# Designing an antibody Fv against a winged helix-turn-helix regulator

The target is a winged helix-turn-helix transcriptional regulator from a Leptospiraceae bacterium.

Target sequence: MRPKRTDLSEGELDEVFHALADGTRRKMLQMMAAGPCRVGDFTEQFSITAPAISRHLRVLERSGLIRRTVTGRNHQISLRPNALLGIDQWLRQYSAFWEGNLDSLEKYVLKKKNTRK

Starting Fv, numbered sequentially along each chain: VH: QVQLVQSGGGVVQPRRSLRLSCAASGFTLSRSSMHWVRQAPGKGLEWVAVILIVIDFKYYADSVKGRFTVSRDNSKNTLYLQMNSLRAEDTSVYYCARAFYTTSDSEDYFDALDTWGQGTLVTVSS VL: QPVLTQPPSASGSPGQRVTISCSGSSSNTGILGVNWYQQLPGTAPKLLIYSNNKRPSGVPDRFSGSKSGTSASLAISGLQSEDEAVYYCAAPPGENGLSGVFGGGTKLTVL

Backbone model:
């Protein structure tokens, strides 16, 4: 059974928001949209040390936003879009509620009523 | 009323650039995930790009990656598609579309596009 | 690459029921939340069905959707001349959860 967006655990939400709270990590995620990366790609892009990049990668891995694939000494870092999509879909629920428009609020109420049984 | 009004199309030469605009009204554009979808003359729909609410994360179809950039200007409530290095195969009607809002137990795993702009024709020819 | 396969055309007479199929290539592509779009001639697509079988406000109940395994179906009962359009299914292509893939479209002709 697939979890619903509103059923994300507090721990899962906390890890993702922590990971996204840093500008370097957000830019690292955007780089990975184009394909897998290596640590050297990040150190070159951001002009920071490999240990600093490794710390960022550990935070991103713990959040479930990326995966590391190891072949010998070669580490490839790639995006896991399902975690990112889950948070985006969760945020959309708040957007519908905050629109303040009667039609949007009415659609929300009717949709919730229609999906209960 | 929720509405998307598009502008910025036209005829351009290959390897030139063009920027499409998609002005939103009736909702806050920055609080929605937004998509670009195109349709070549006489052909079907092709997904082009998405910009997510979360961190304005951008993702592109392989056919446009590196050449197109999606962005938005929240002060103008407007979505953009910057198209660089245009090719003949980019000739299409371009639609902007808003991802459907859901607030309940929906198992909606994939964005439904509930609001579409009227479309903007881009023709790339010598 | 996952592909959504639709018949290129369909037809029916006014008042009849027509169905349009949409087949995925693999069950692990996650053909959950199949959406259907109607595109009338010269217009933008319009969301017709979302999440397999749900209708947005303003879509008549003679439009219905269903899904079984990797296959989805759009049914149109009480066919009317204004239903003449191209119909697209859409679904996520497996591991790519950030975008979707469209079927090739089915051109419906009302006889």
């Amino acid at each position: 059974m697939r979890p619903k967006r509103t059923d994300l655990s507090e721990g899962e939400l906390d890890e993702v928001f922590h990971a996204l709270a840093d500008g370097t990590r957000r830019k690292m995620l955007q780089m990975m949209a184009a394909g897998p990366c290596r640590v050297g790609d990040f150190t070159e892009q951001f002009s920071i040390t490999a240990p600093a990049i490794s710390r960022h990668l550990r935070v991103l891995e713990r959040s479930g936003l990326i995966r590391r694939t190891v072949t010998g000494r070669n580490h490839q870092i790639s995006l896991r879009p399902n975690a990112l999509l889950g948070i985006d879909q969760w945020l959309r629920q708040y957007s519908a509620f905050w629109e303040g428009n009667l039609d949007s609020l009415e659609k929300y109420v009717l949709k919730k009523k229609n999906t209960r049984k | 009323q929720v509405q998307l009004v598009q502008s910025g199309g036209g005829v351009v030469q290959p390897r030139r650039s063009l920027r499409l605009s998609c002005a939103a009204s009736g909702f806050t554009l920055s609080r929605s995930s937004m998509h670009w979808v195109r349709q070549a003359p006489g052909k079907g729909l092709e997904w082009v790009a998405v910009i997510l609410i979360v961190i304005d994360f951008k993702y592109y179809a392989d056919s446009v990656k590196g050449r197109f950039t999606v962005s938005r200007d929240n002060s103008k409530n407007t979505l953009y598609l910057q198209m660089n290095s245009l090719r003949a195969e980019d000739t299409s009607v371009y639609y902007c579309a808003r991802a459907f809002y859901t607030t309940s137990d929906s198992e909606d795993y994939f964005d439904a596009l509930d609001t579409w702009g009227q479309g903007t024709l881009v023709t790339v020819s010598s | 690459q996952p592909v959504l396969t639709q018949p290129p055309s369909a037809s029916g007479s006014p008042g009849q029921r027509v169905t349009i199929s949409c087949s995925g290539s693999s069950s692990n592509t996650g053909i959950l939340g199949v959406n259907w779009y109607q595109q009338l001639p010269g217009t933008a697509p319009k969301l017709l069905i979302y999440s397999n079988n749900k209708r947005p406000s303003g879509v008549p109940d003679r439009f219905s959707g269903s899904k079984s395994g990797t296959s989805a179906s759009l049914a149109i009962s009480g066919l009317q001349s204004e239903d003449e359009a191209v119909y697209y299914c859409a679904a996520p292509p497996g591991e790519n959860g950030l975008s979707g893939v469209f079927g090739g479209g089915t051109k419906l002709t009302v006889l």

All structures and changes in binding described here are computational predictions, unconfirmed by measurement.

## Heavy I53P, T102Y and D111P

Problem: What happens when prolines enter CDR-H2 and CDR-H3, along with a tyrosine?

Solution: The predicted effect is strongly negative, and no reliable pose emerges. Heavy Ile53 had rested against target Asp88, Leu91 and Arg92, hydrogen bonding to Asp88 through its backbone, while heavy Asp111 formed a salt bridge with Arg92. Proline has neither an amide hydrogen nor a charge, so it probably breaks both links.

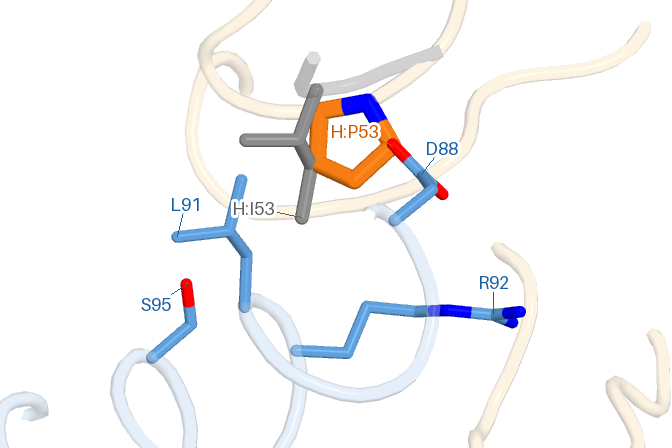
Heavy I53P is overlaid on the earlier pose, with the old side chain gray, the new one orange, and target Asp88, Leu91, Arg92 and Ser95 blue. Here and below, any dashes link polar atoms that lie close in one sampled model; the description keeps to bonds found in a majority of the models.

## Heavy R31L and S106L

Problem: Do leucines improve on polar residues in CDR-H1 and CDR-H3?

Solution: The predicted effect is neutral, so the start remains the running best. Heavy Leu31 loses arginine's backbone hydrogen bond to target Ser95, and heavy Leu106 only grazes target Lys4. As the pose shifts, heavy Thr28 gains a backbone hydrogen bond to target Glu99, which may compensate.

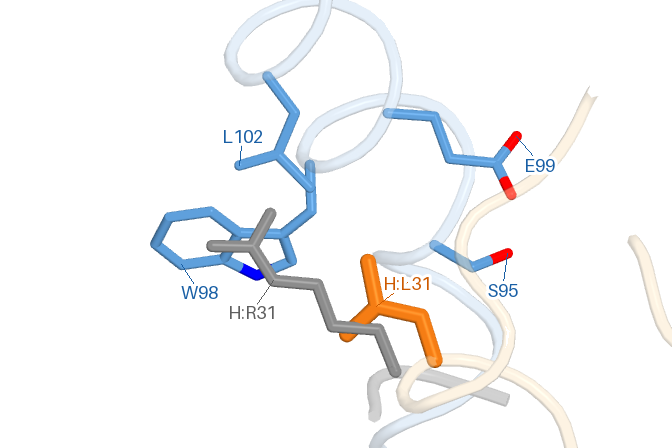
Heavy R31L appears beside target Ser95, Trp98 and Glu99.

## Heavy S33D and F100G

Problem: How does an acid in CDR-H1 fare alongside a glycine in CDR-H3?

Solution: This pair has a strongly negative predicted effect, leaving the pose uncertain. Heavy Ser33 had hydrogen bonded to target Asp88, which another aspartate would likely repel. Heavy Phe100 only brushed target Arg92, though glycine could loosen the loop.

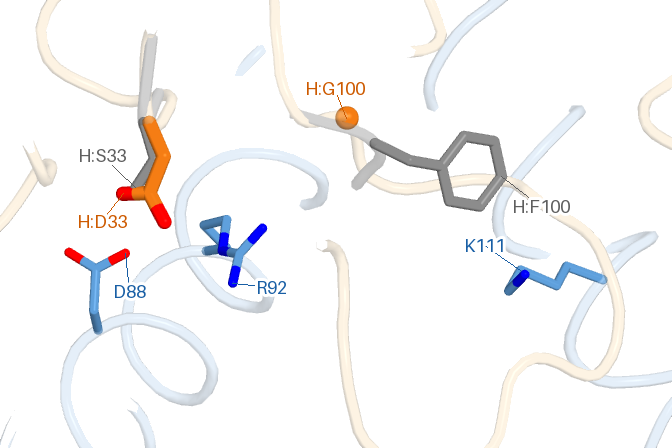
Heavy S33D and F100G are placed on the earlier pose near target Asp88 and Arg92.

## Heavy L52Y and I55V

Problem: What if one CDR-H2 side chain grows while another shrinks?

Solution: The prediction is strongly negative, with no dependable pose. Heavy Leu52 had lain against target Asp88, and heavy Ile55 against target Leu20 and Arg26. Tyrosine may crowd the first site, or valine may underfill the second.

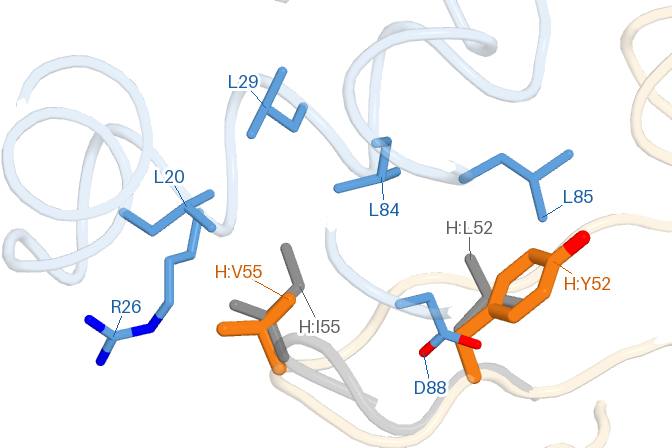
Heavy L52Y and I55V are superimposed on the earlier pose near target Leu20, Arg26, Leu84 and Asp88.

## Heavy I53A and T103V

Problem: What follows from trimming CDR-H2 and removing a CDR-H3 hydroxyl?

Solution: A large negative effect is predicted, and the Fv cannot be placed reliably. Alanine probably gives up heavy Ile53's packing against target Leu91 and Arg92. Heavy Thr103 had contacted target Tyr108, however, so either substitution could be responsible.

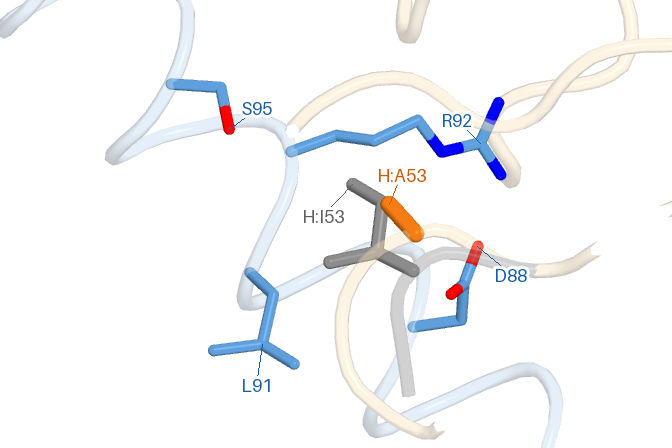
Heavy I53A is set on the earlier pose beside target Asp88, Leu91 and Arg92.

## Heavy S104D and Y109F

Problem: Does CDR-H3 benefit from an added charge and a less polar ring?

Solution: Predicted binding is essentially unchanged, and neither substitution is kept. Heavy Phe109 settles against target Leu85 and Gln89, which tyrosine only skimmed, while heavy Asp104 loses serine's faint contact with target Lys111. Closer packing need not improve a design overall.

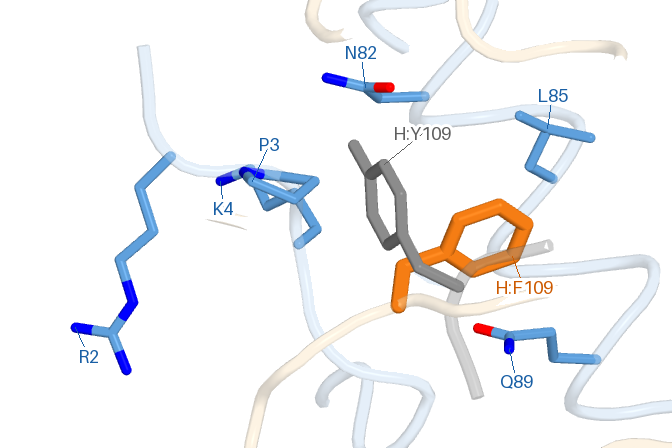
Heavy Y109F is shown with target Asn82, Leu85 and Gln89.

## Heavy F27I and K58S

Problem: How do smaller residues in CDR-H1 and CDR-H2 perform?

Solution: The predicted effect is negative. In a shifted pose, heavy Ile27 packs against target Glu99, and light Ile31 reaches target Met1. Heavy Ser58 keeps the backbone hydrogen bond to target Gln30 and adds one from its side chain. These gains do not explain the decline.

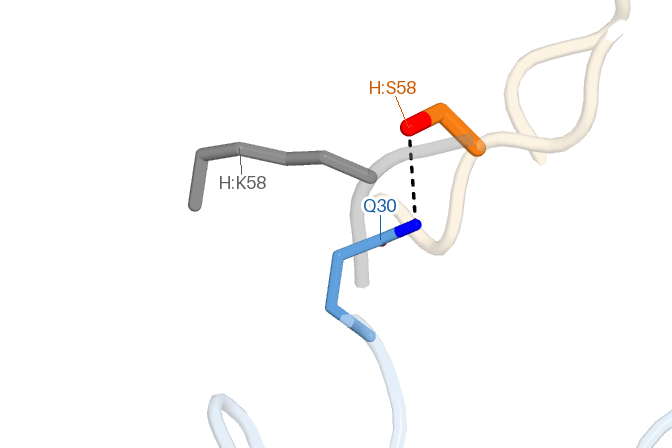
Heavy K58S is drawn next to target Gln30.

## Heavy E107S and light G97P

Problem: What comes of removing an acid from CDR-H3 and putting proline in CDR-L3?

Solution: The predicted effect is positive, making this design the running best. Light Gly97 had scarcely met target Pro81 and Leu85, whereas proline nestles against Asn82 and Leu85. Heavy Ser107 trades a glancing contact with target Arg2 for similar ones with Thr6 and Gln89. Proline's rigid, nonpolar ring plausibly suits this helical patch, but its contribution is not isolated.

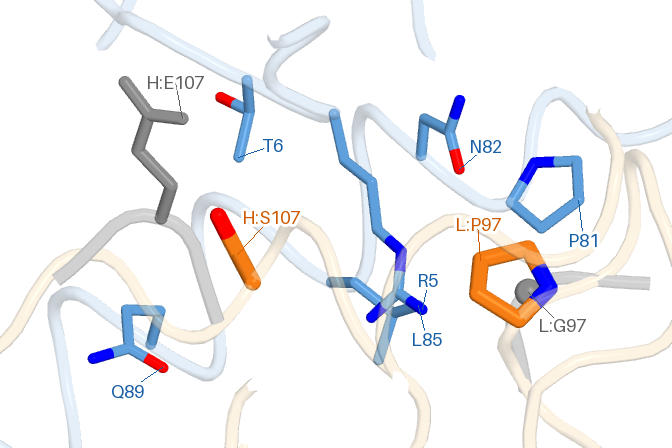
Heavy E107S and light G97P appear near target Thr6, Asn82, Leu85 and Gln89, with the old binder overlaid on the new pose.

## Heavy L52H and F57N, light P92Y

Problem: How does a more polar CDR-H2 combine with tyrosine in CDR-L3?

Solution: The computed effect is strongly negative, without a trustworthy pose. Heavy Phe57 had occupied a largely hydrophobic patch of target Leu29, Gln30, Ala33, Leu79 and Leu84, while heavy Leu52 met target Leu84 and Asp88. Polar replacements probably cover this surface poorly. Light Pro92 had no persistent target contact, but may shape its loop.

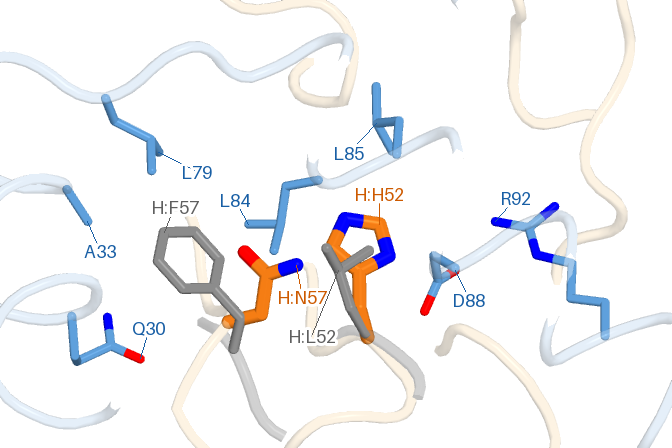
Heavy F57N and L52H are mapped onto the earlier pose near target Gln30, Ala33, Leu79, Leu84 and Asp88.

## Heavy I53Q and Y101R

Problem: What do glutamine in CDR-H2 and arginine in CDR-H3 bring?

Solution: They bring a large negative predicted effect and an unresolved pose. Heavy Ile53 had packed against target Leu91 and Arg92, and heavy Tyr101 against target Ala96. Both replacements may be too polar for these contacts.

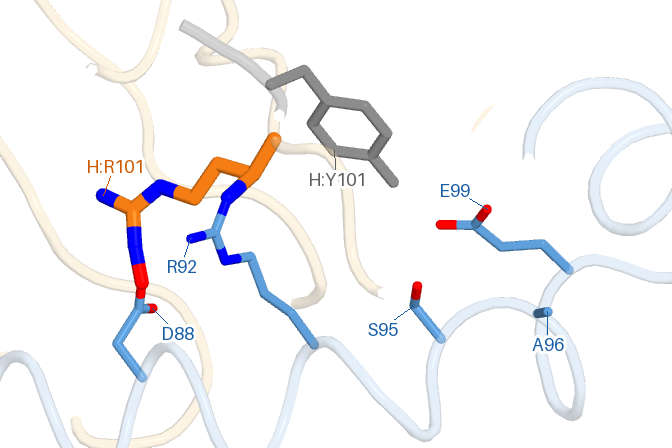
Heavy Y101R is shown with target Arg92, Ala96 and Glu99.

## Heavy F27Y and L52F

Problem: Do an extra hydroxyl in CDR-H1 and an aromatic ring in CDR-H2 help?

Solution: The predicted effect is strongly negative, and no convincing pose remains. Heavy Phe27 had only grazed target Glu99, whereas heavy Leu52 sat against target Leu84 and Asp88. Tyrosine, histidine and phenylalanine at heavy 52 all accompany large losses, suggesting that rings fit badly, though none is tested alone.

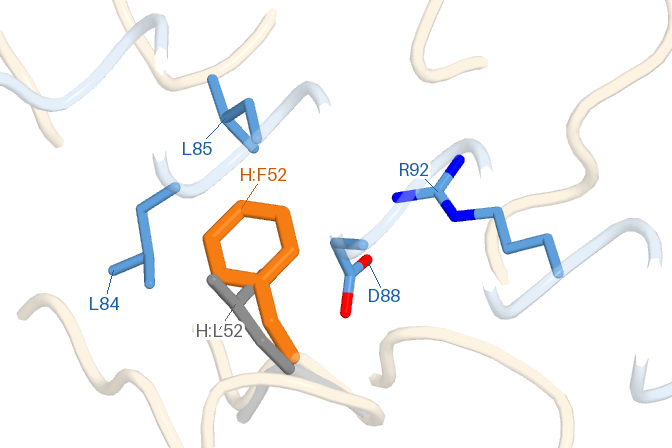
Heavy L52F is overlaid on the earlier pose beside target Leu84, Leu85 and Asp88.

## Heavy I53R and F110D

Problem: What if charges replace hydrophobic residues in CDR-H2 and CDR-H3?

Solution: The effect is predicted to be negative. Heavy Arg53 forms a salt bridge with target Asp88 and a hydrogen bond to Ser95, but also approaches the like-charged Arg92, which heavy Asp110 merely brushes. The pose shifts, and heavy Ser33 loses its hydrogen bonds to target Asp88 and Arg92. Repulsion and displacement may outweigh the new bonds.

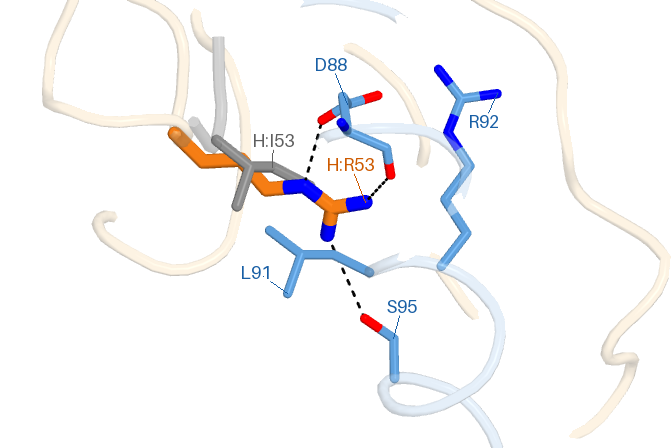
Heavy I53R appears among target Asp88, Leu91, Arg92 and Ser95.

## Heavy S33A and T103S

Problem: What happens when CDR-H1 loses a hydroxyl and CDR-H3 a methyl group?

Solution: A positive effect is predicted, and both substitutions join the running best. Heavy Ala33 only skims target Asp88 and Arg92, to which serine had hydrogen bonded, and heavy Ser103 loses a marginal contact with target Gln93. The contacts do not explain the gain; perhaps serine's bonds never repaid the cost of shedding water.

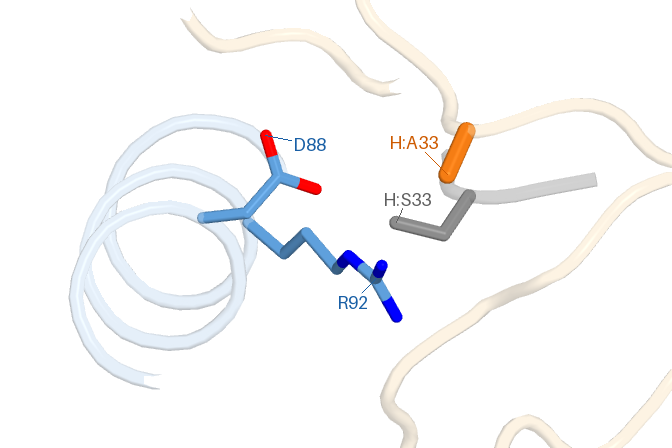
Heavy S33A is drawn beside target Asp88 and Arg92.

## Heavy K58Y and S104G

Problem: How does tyrosine in CDR-H2 fare with glycine in CDR-H3?

Solution: The predicted effect is strongly negative, with no reliable pose. Heavy Lys58 had bonded to target Gln30 through its backbone, which tyrosine could also do, and heavy Ser104 had no lasting contact. The cause is therefore unclear.

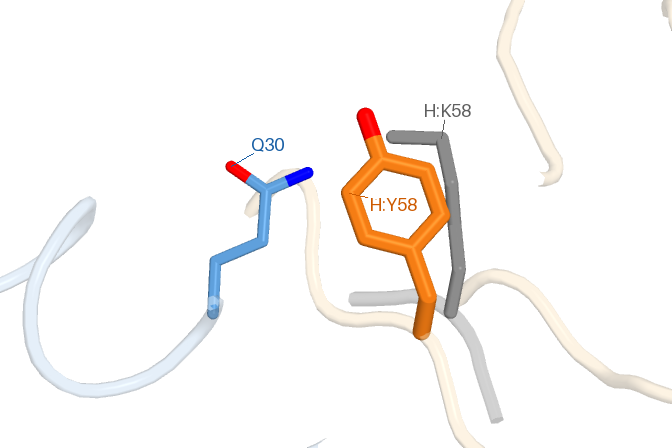
Heavy K58Y is shown next to target Gln30.

## Heavy T102Y and D108L, light S99G

Problem: What results from a more hydrophobic CDR-H3 and a glycine in CDR-L3?

Solution: The predicted effect is positive, and all three substitutions are kept. Heavy Asp108 had hardly reached target Arg5. Leucine packs against target Pro3, Arg5, Asn82 and Leu85, while its backbone hydrogen bonds to Arg2 and Pro3. Neighboring heavy Tyr109 gains packing and a backbone hydrogen bond with target Gln89. Heavy 102 and light 99 make no stable target contact before or after, so Leu108 is the likeliest contributor, though it is not tested alone.

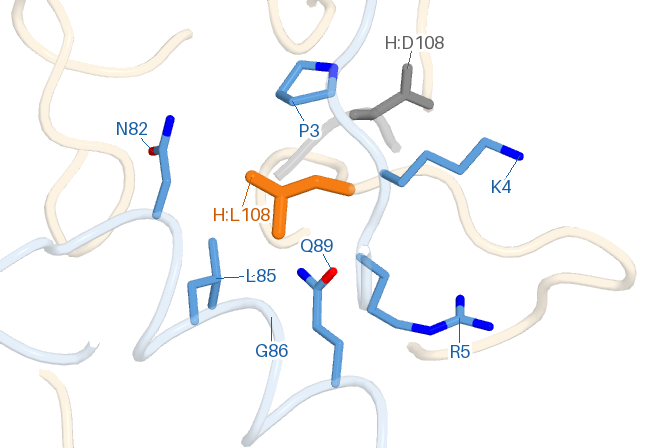
Heavy D108L appears among target Pro3, Arg5, Asn82 and Leu85, with the old binder overlaid on the new pose.

## The final design and what the target wants

The overall best design carries heavy S33A, T102Y, T103S, E107S and D108L with light G97P and S99G. Relative to the start, the predicted effect is strongly positive.

Final sequence: VH: QVQLVQSGGGVVQPRRSLRLSCAASGFTLSRSAMHWVRQAPGKGLEWVAVILIVIDFKYYADSVKGRFTVSRDNSKNTLYLQMNSLRAEDTSVYYCARAFYYSSDSSLYFDALDTWGQGTLVTVSS VL: QPVLTQPPSASGSPGQRVTISCSGSSSNTGILGVNWYQQLPGTAPKLLIYSNNKRPSGVPDRFSGSKSGTSASLAISGLQSEDEAVYYCAAPPGENPLGGVFGGGTKLTVL

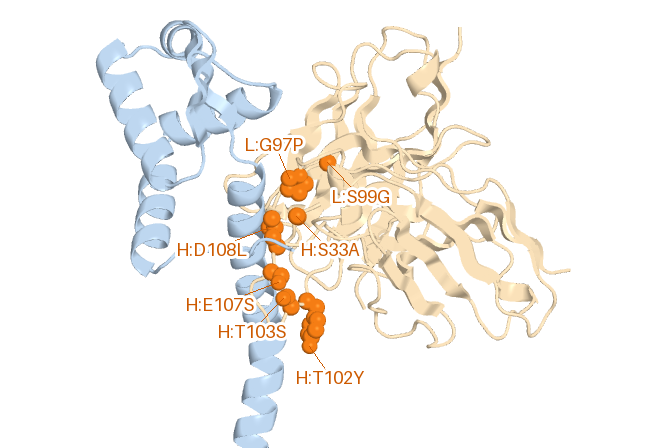
The final complex shows the target in pale blue and the binder in pale orange, with substituted side chains as orange spheres.

The predictions favor a hydrophobic CDR-H2 against the target's helices. Branched aliphatic side chains at heavy 52 to 55 cover target Leu20, Leu84, Asp88 and Leu91, and aromatic heavy Phe57 fills the patch around target Leu29 and Leu79. Backbone hydrogen bonds tie this loop to target Asp88 and Gln30, while in CDR-H3 the acidic heavy Asp111 pairs with target Arg92.

They also favor designs with nonpolar packing around target Pro3, Pro81 and Leu85, supplied by heavy Leu108 and light Pro97 and Leu98, and with a small, uncharged residue at heavy 33.

Because substitutions come in groups, the cautions are inferences. The predictions argue against rings at heavy 52, replacing heavy Ile53 or Lys58, a small polar residue at heavy 57, and an acid facing target Asp88.